Client: Which surface of the target, a MarR-type helix-turn-helix protein from Nocardia, does this 72-residue minibinder cover?

Target: MSTIVGGFATLHGALRAAERSWLRHLDAALCARQLSADQWAMLSKLSDQVGVTMSELAARAQLPPSSATRHADALAERGLIFRIAAEDDRRRILIGLTKRGTELVESVRCEESRAEEELRKRIGARSHAELLRLLEMVTDVPVAD

Starting binder: MSERFRRSLRRARLIIRALERQYPRDPEMRRLVEELERIIERAEADGDPEAFREDIYEFFDELHDALERKRR

This is the structural model for those sequences.
Amino acid sequence: MSTIVGGFATLHGALRAAERSWLRHLDAALCARQLSADQWAMLSKLSDQVGVTMSELAARAQLPPSSATRHADALAERGLIFRIAAEDDRRRILIGLTKRGTELVESVRCEESRAEEELRKRIGARSHAELLRLLEMVTDVPVAD
Amino acid sequence: MSERFRRSLRRARLIIRALERQYPRDPEMRRLVEELERIIERAEADGDPEAFREDIYEFFDELHDALERKRR
């Protein structure tokens, strides 16, 4: 049994290490489905929407507009999204998931759920819930009580 | 009816208007508009967001294929 005792000197270091470890699980799921992290950010924001503008999608995915456009081109080429110019401005694009895109999003979410359950088993449900609560407390957002 | 469901119906209608404006004389696009109108009508009558979501995603496969054929 190997335990890292005193391996993290600061919260910042611990968070970076934990995030890198977690992202390896997500990266594997995305790689198996030929998706980049940026493409996943876009697809996941579409999953409960009928259609959004390209600018809205870029903002929600926290991507520069040029990057969002390039990724949208690639996703449309794979039949994962549709695109159509908006009624009032041909330069404004409406974007939505196709059925194939929806199925791909759900498959990644299944893998995420599986990874979350494995973490819960490893550290226990009580510890998992407490960890999430503590992380919320240290997150840079307005505090509501 | 939830606000998310109402918003989805409004956005589906925006797609209809975009198709009508960009492809006013295209028979394939007219068929797709009529299909989307039927999906919206059914959703409003049934009030079932899951059935609407299934219909709309299947419709979006067809829409994507049609738009790719025109993009050439």
């Amino acid at each position: 049994m190997s335990t890292i005792v005193g391996g993290f000197a600061t919260l910042h270091g611990a968070l970076r290490a934990a995030e890198r470890s977690w992202l390896r699980h997500l990266d594997a799921a995305l790689c198996a489905r030929q998706l980049s992290a940026d493409q996943w950010a876009m697809l996941s924001k579409l999953s409960d929407q009928v259609g959004v503008t390209m600018s809205e999608l870029a903002a929600r995915a926290q991507l520069p507009p040029s990057s969002a456009t390039r990724h949208a081109d690639a996703l449309a080429e794979r039949g994962l999204i549709f695109r159509i110019a908006a009624e009032d401005d041909r330069r404004r694009i409406l974007i939505g998931l196709t059925k194939r895109g929806t199925e791909l999003v759900e498959s990644v979410r299944c893998e995420e759920s599986r990874a979350e359950e494995e973490l819960r088993k490893r550290i226990g449900a009580r510890s998992h819930a407490e960890l999430l609560r503590l992380l919320e407390m240290v997150t840079d957002v307005p505090v509501a009580d | 009816m939830s606000e998310r469901f109402r918003r989805s119906l409004r956005r589906a209608r925006l797609i209809i208007r975009a198709l009508e404006r960009q492809y006013p004389r295209d028979p394939e696009m007219r068929r797709l508009v009529e299909e989307l109108e039927r999906i919206i009508e059914r959703a409003e009558a049934d009030g079932d967001p899951e059935a609407f979501r299934e219909d709309i995603y299947e419709f979006f496969d067809e829409l994507h294929d049609a738009l790719e054929r025109k993009r050439r």

Consultant: Its first and third helices lie across strands bearing the target's F82, I84 and L97, the loops around V50 and E87, and the helix beginning near K99. The structures and binding effects are all model predictions, so experiments could disagree.

Client: Binder F60 rests against target V50, F82 and L97. How would F60K change the interaction?

Consultant: It is predicted to weaken it, leaving no reliable binding pose. Burying lysine's charge in that hydrophobic patch is probably costly.

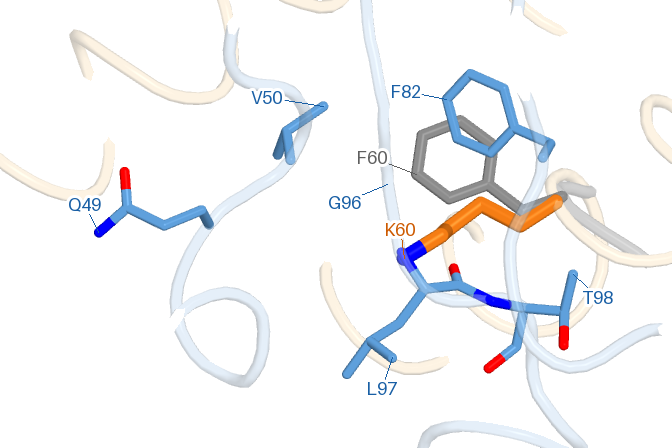
F60K overlaid on the earlier pose near target V50, F82 and L97, with the old side chain gray, the new one orange and target residues blue. Dashes in these pictures mark polar contacts in a single prediction; the description keeps to bonds found in a majority of the models.

Client: Binder R17 touches target E87, Y57 lies against target L97, K99 and T102, and R71 pairs with target E77. Might R17L/Y57L/R71H bind more poorly?

Consultant: Yes, poorer binding is expected, with no convincing placement. Losing the salt bridge or the tyrosine ring could matter, but the replacements cannot be judged separately.

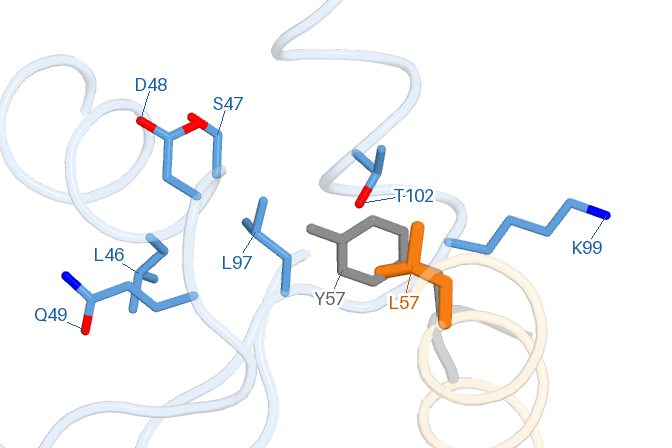
Y57L beside target S47, L97, K99 and T102.

Client: Binder R11 forms a salt bridge with target E56, Y57 hydrogen-bonds to the target's S47 backbone, and D61 to target T98. If the current lead acquires R11Q/Y57H/D61E, which way does binding move?

Consultant: Probably nowhere; the prediction stays flat. Q11 gives up the salt bridge, but H57 hydrogen-bonds to target T102 and E61 pairs with target R100, so gains may offset losses.

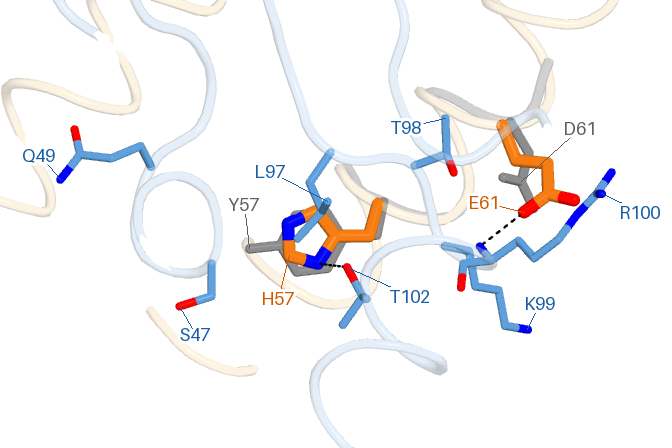
Y57H/D61E near target K99, R100 and T102.

Client: Binder Q22 hydrogen-bonds to the backbone of target A85. What would Q22R do?

Consultant: Predicted binding hardly changes. Arginine only grazes A85, which suggests that hydrogen bond contributes little.

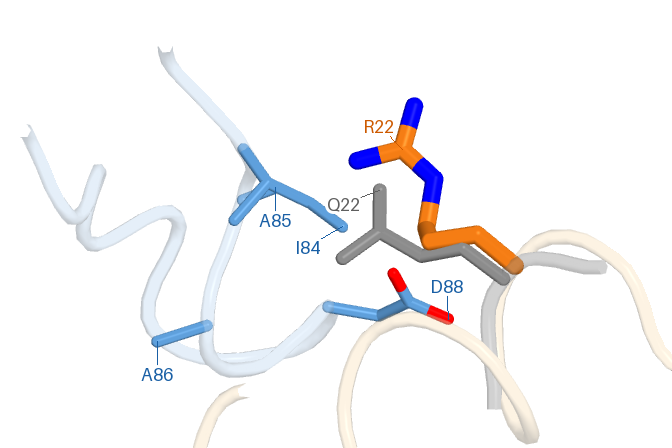
Q22R near target A85 and A86.

Client: Binder R11 lies along the target's V50 loop, H64 contacts target A76, F82 and T98, and L67 meets target I84. Might R11Q/H64N/L67N bind less well?

Consultant: Yes, the model expects so and finds no dependable pose. R11Q was tolerated in another combination, so suspicion falls on the asparagines, which offer the strands less hydrophobic surface.

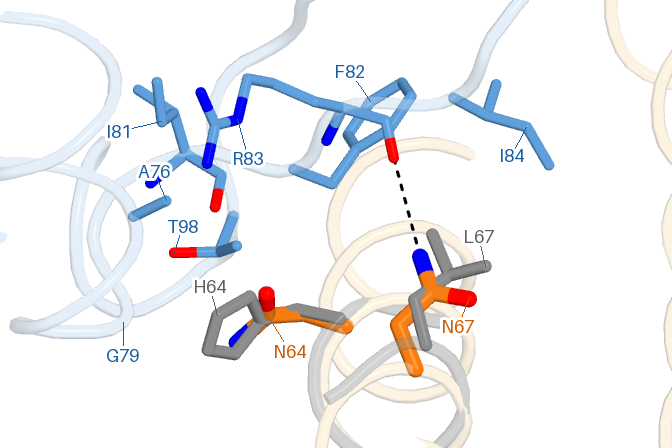
H64N/L67N facing target F82, I84 and T98.

Client: Binder R21 hydrogen-bonds to the backbone of target E87 and sits close to target R90. Suppose the current lead takes R21K: where does binding go?

Consultant: It stays level in the prediction. Lysine still leans on E87 without the hydrogen bond, so that bond looks dispensable.

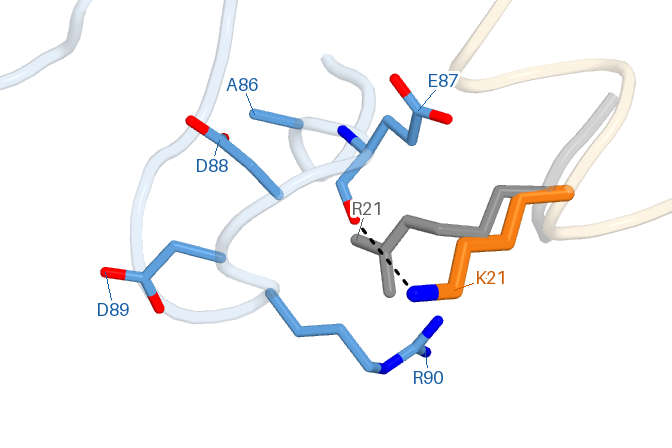
R21K beside target E87 and R90.

Client: How would reversing that arginine's charge beside target E87, with R21D, affect the interaction?

Consultant: It is predicted to make little difference. Aspartate also touches E87, while binder R17 gains a salt bridge to it. The sign of the charge at 21 seems unimportant.

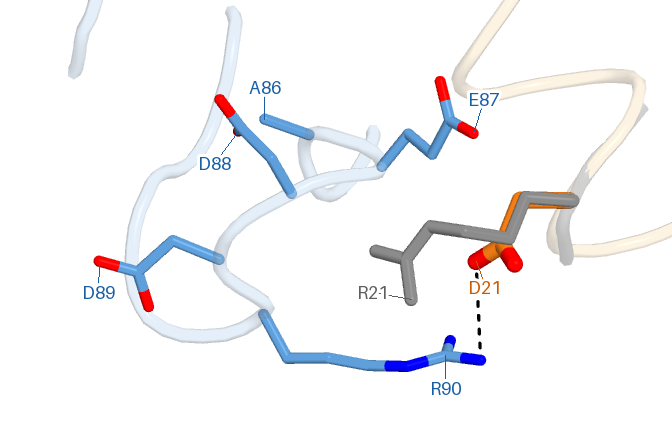
R21D beside target E87 and R90.

Client: Binder R11 and E58 form salt bridges with target E56 and K99 respectively, and R17 touches target E87. Is R11Q/R17H/E58Y expected to bind more poorly?

Consultant: Yes, and no trustworthy pose emerges. Removing the pairing with K99 or the arginine beside E87 might be responsible, though neither is isolated.

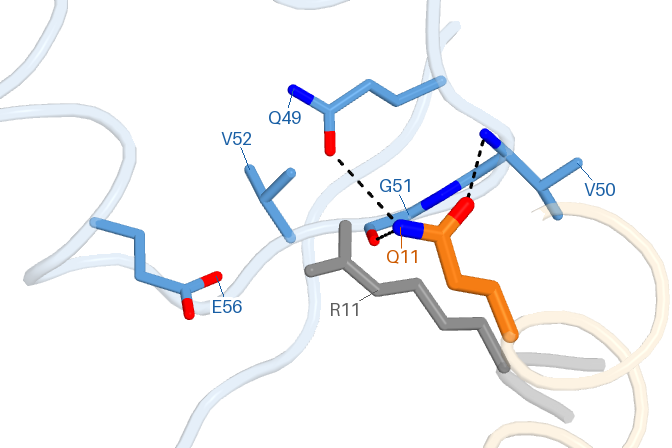
R11Q near target Q49, V50 and E56.

Client: Binder R7 and L14 only brush target Q49 and L94 respectively, while L19 sits on target I84. With R7K/L14I/L19K, which direction would binding take?

Consultant: Downward, by prediction, with no settled pose. L19K is the plausible cause, since it puts a charge against hydrophobic I84, but its companions may contribute.

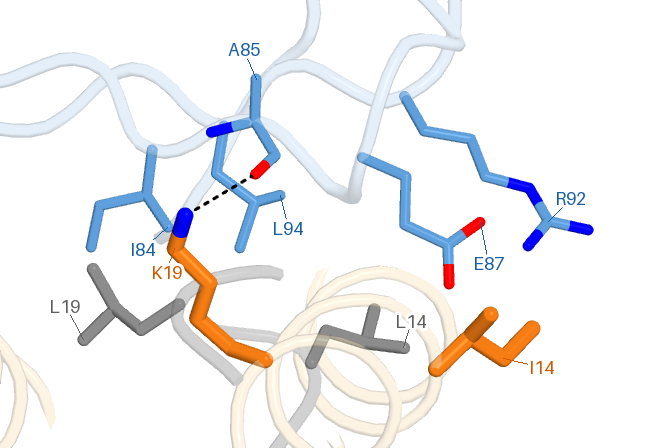
L19K/L14I near target I84 and L94.

Client: Binder D61 hydrogen-bonds to target T98 and the backbone of K99 and R100. How would D61A alter the interaction?

Consultant: It should weaken it; the model no longer places the binder confidently. A carboxylate suits the exposed backbone NH groups at a helix's start, and alanine cannot bond to them. That also fits glutamate being tolerated earlier.

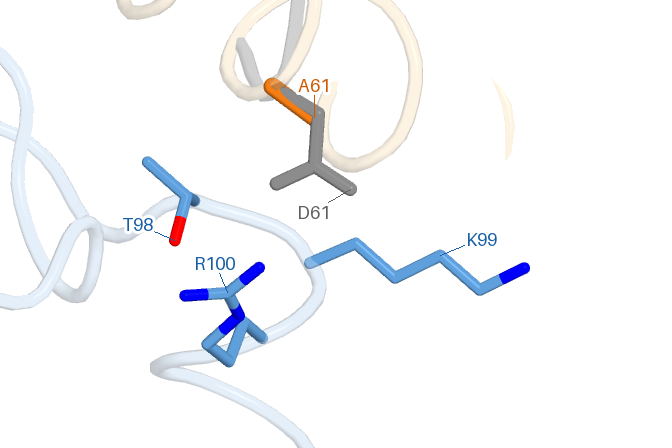
D61A overlaid on the earlier pose near target T98, K99 and R100.

Client: Binder S8 touches target V50, R11 spans that loop and reaches target E56, and L14 skims target L94. Might S8Q/R11Q/L14A bind more poorly?

Consultant: No; it is predicted to bind better and becomes the current lead. Q8 hydrogen-bonds to the target's D48 backbone and Q11 to Q49 and the V50 backbone, while A14 still skims L94. Elsewhere, binder Y57 gains a hydrogen bond to target E103, and L67 meets target F82. Glutamine's amide plausibly suits the loop's exposed backbone, but credit belongs to the set.

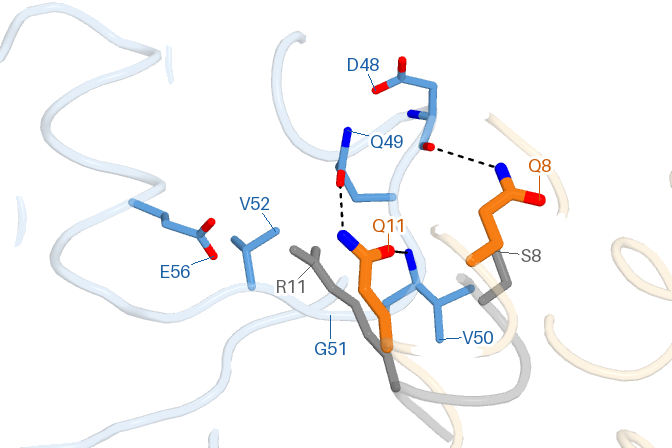
R11Q/S8Q along target D48, Q49, V50 and G51.

Client: Binder L67 now rests on target F82. If the current lead acquires L67Y, where does binding head?

Consultant: Downward, the model suggests. Tyrosine lies against target R83 and I84 instead, and binder Y57 loses target E103. The larger ring may fit poorly by F82 and shift the helix.

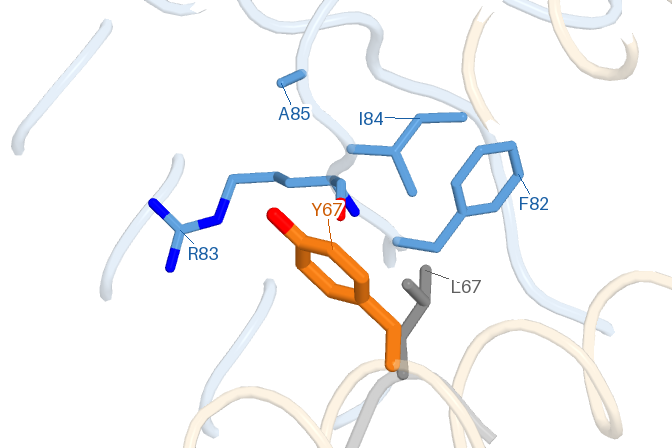
L67Y near target F82, R83 and I84.

Client: Binder R21 still touches target E87. How would R21L change the interaction?

Consultant: It is predicted to strengthen it, giving a new current lead. Leucine touches the same E87, so the contacts don't explain the gain. Since lysine and aspartate made no difference earlier, an uncharged, helix-favoring side chain may be what helps.

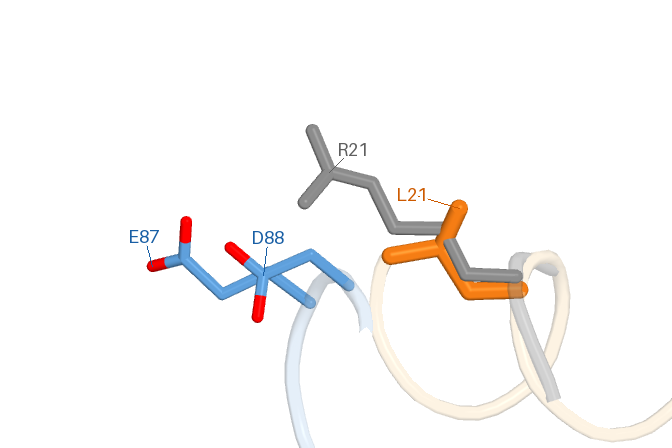
R21L beside target E87 and D88.

Client: In this lead, binder F60 contacts target V50 and F82. Should we expect poorer binding from F60A?

Consultant: No; predicted binding improves, and the replacement is kept. Alanine touches target T98, binder I56 reaches target V50, and Q11 adds a hydrogen bond to the target's G51 backbone. Removing bulk may let the helices settle more snugly. Lysine's earlier trouble then probably reflects its charge and length more than the missing ring.

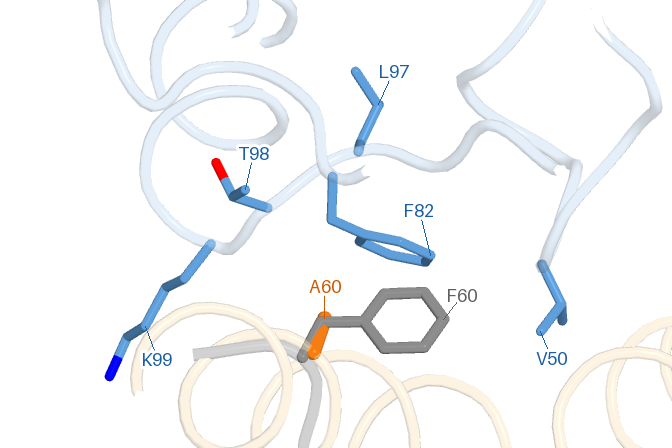
F60A near target V50, F82 and T98.

Client: Binder I15 lies on target V50 and F82, H64 on target T98, and L67 on target F82. Given I15V/H64N/L67N, which way would binding move?

Consultant: Sharply downward in the prediction. N64 keeps T98, but V15 and N67 make only glancing contacts, and neither holds F82. Uncovering that ring is a likely cause. Both designs containing the asparagine pair fare worse, though no single replacement can be blamed.

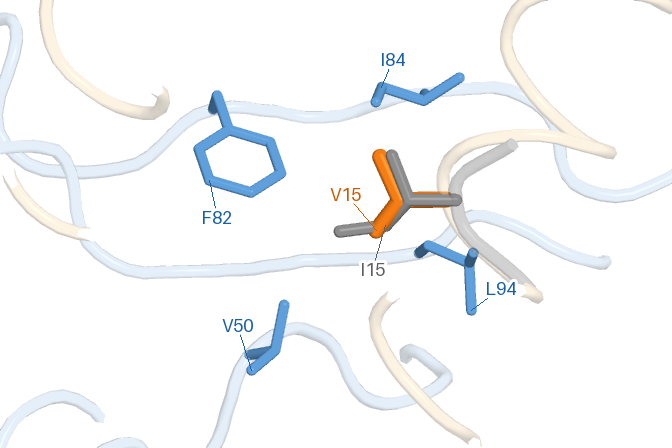
I15V near target V50, F82, I84 and L94.

Client: Binder R72, the terminal residue, has no lasting contact with the target. What would R72Q do to the interaction?

Consultant: Likely nothing, according to the model. Glutamine stays clear of the target too. Binder R17 loses its salt bridge to target E87 without evident cost.

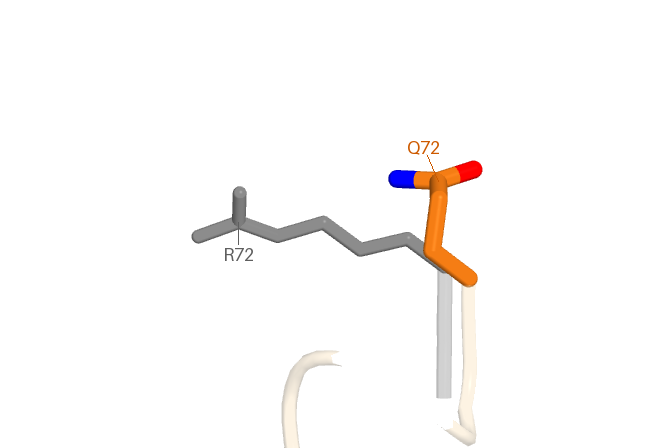
R72Q, with no target residue close enough to draw.

Client: Binder E3 also sits away from the target. Might E3P bind more poorly?

Consultant: No; predicted binding is similar. Proline makes no steady contact either, and a helix's first turn generally accommodates it.

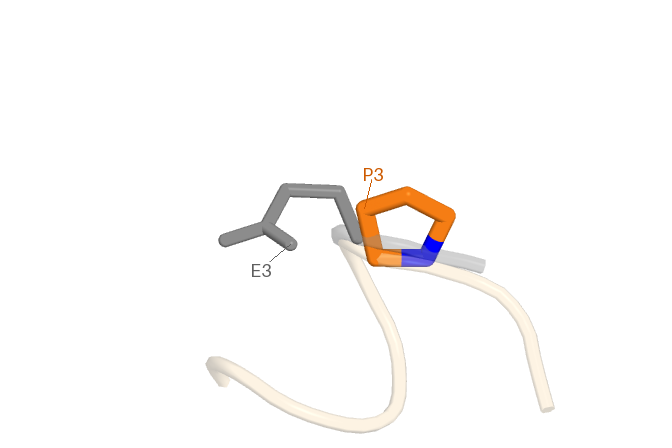
E3P, with no target residue close enough to draw.

Client: Binder L19 rests on target I84. Were the current lead to acquire L19I, where would binding go?

Consultant: Probably nowhere; the computed result is about the same, so the lead stands. Isoleucine still covers I84, suggesting that either hydrophobic shape serves.

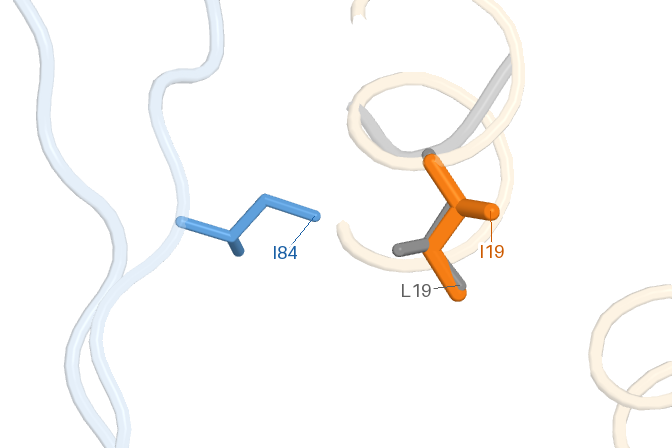
L19I against target I84.

Client: Which design comes out best overall?

Consultant: The one carrying S8Q/R11Q/L14A/R21L/F60A. It is predicted to bind far better than the starting binder, with a confidently modelled interface.

Its sequence: MSERFRRQLRQARAIIRALELQYPRDPEMRRLVEELERIIERAEADGDPEAFREDIYEFADELHDALERKRR

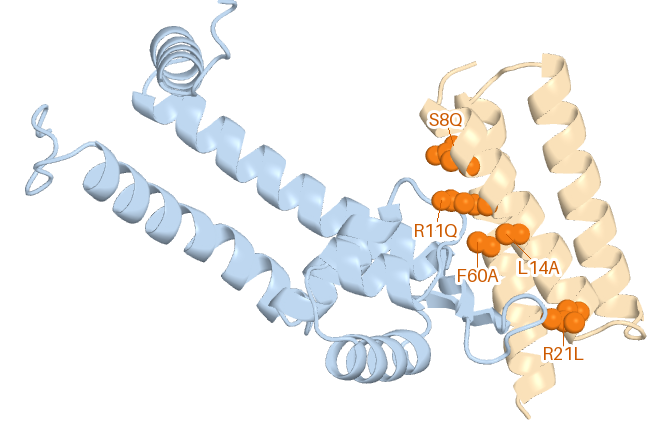
The whole final complex, with the target pale blue, the binder pale orange and side chains that differ from the start as orange spheres.

Client: So what does this target want from a binder?

Consultant: The predictions favor aliphatic side chains over the target's V50, F82 and I84: isoleucine at binder position 15, leucine or isoleucine at 19, and leucine at 63 and 67. They prefer small alanine at 60, and leucine at 21 beside target E87.

Around that core, they favor glutamines at binder 8 and 11 for the target's D48 to G51 loop, a gain seen only together with A14. Near the target's K99 helix, they support an acidic residue at binder 61, and the best design retains Y57, E58 and H64, whose individual contributions are unresolved. Binder positions 3, 22 and 72 appear tolerant.

They argue against lysine at binder 60, alanine at 61 and tyrosine at 67. Less certainly, because these came in combinations, avoid a charge at 19 and smaller or more polar residues at 15, 64 and 67.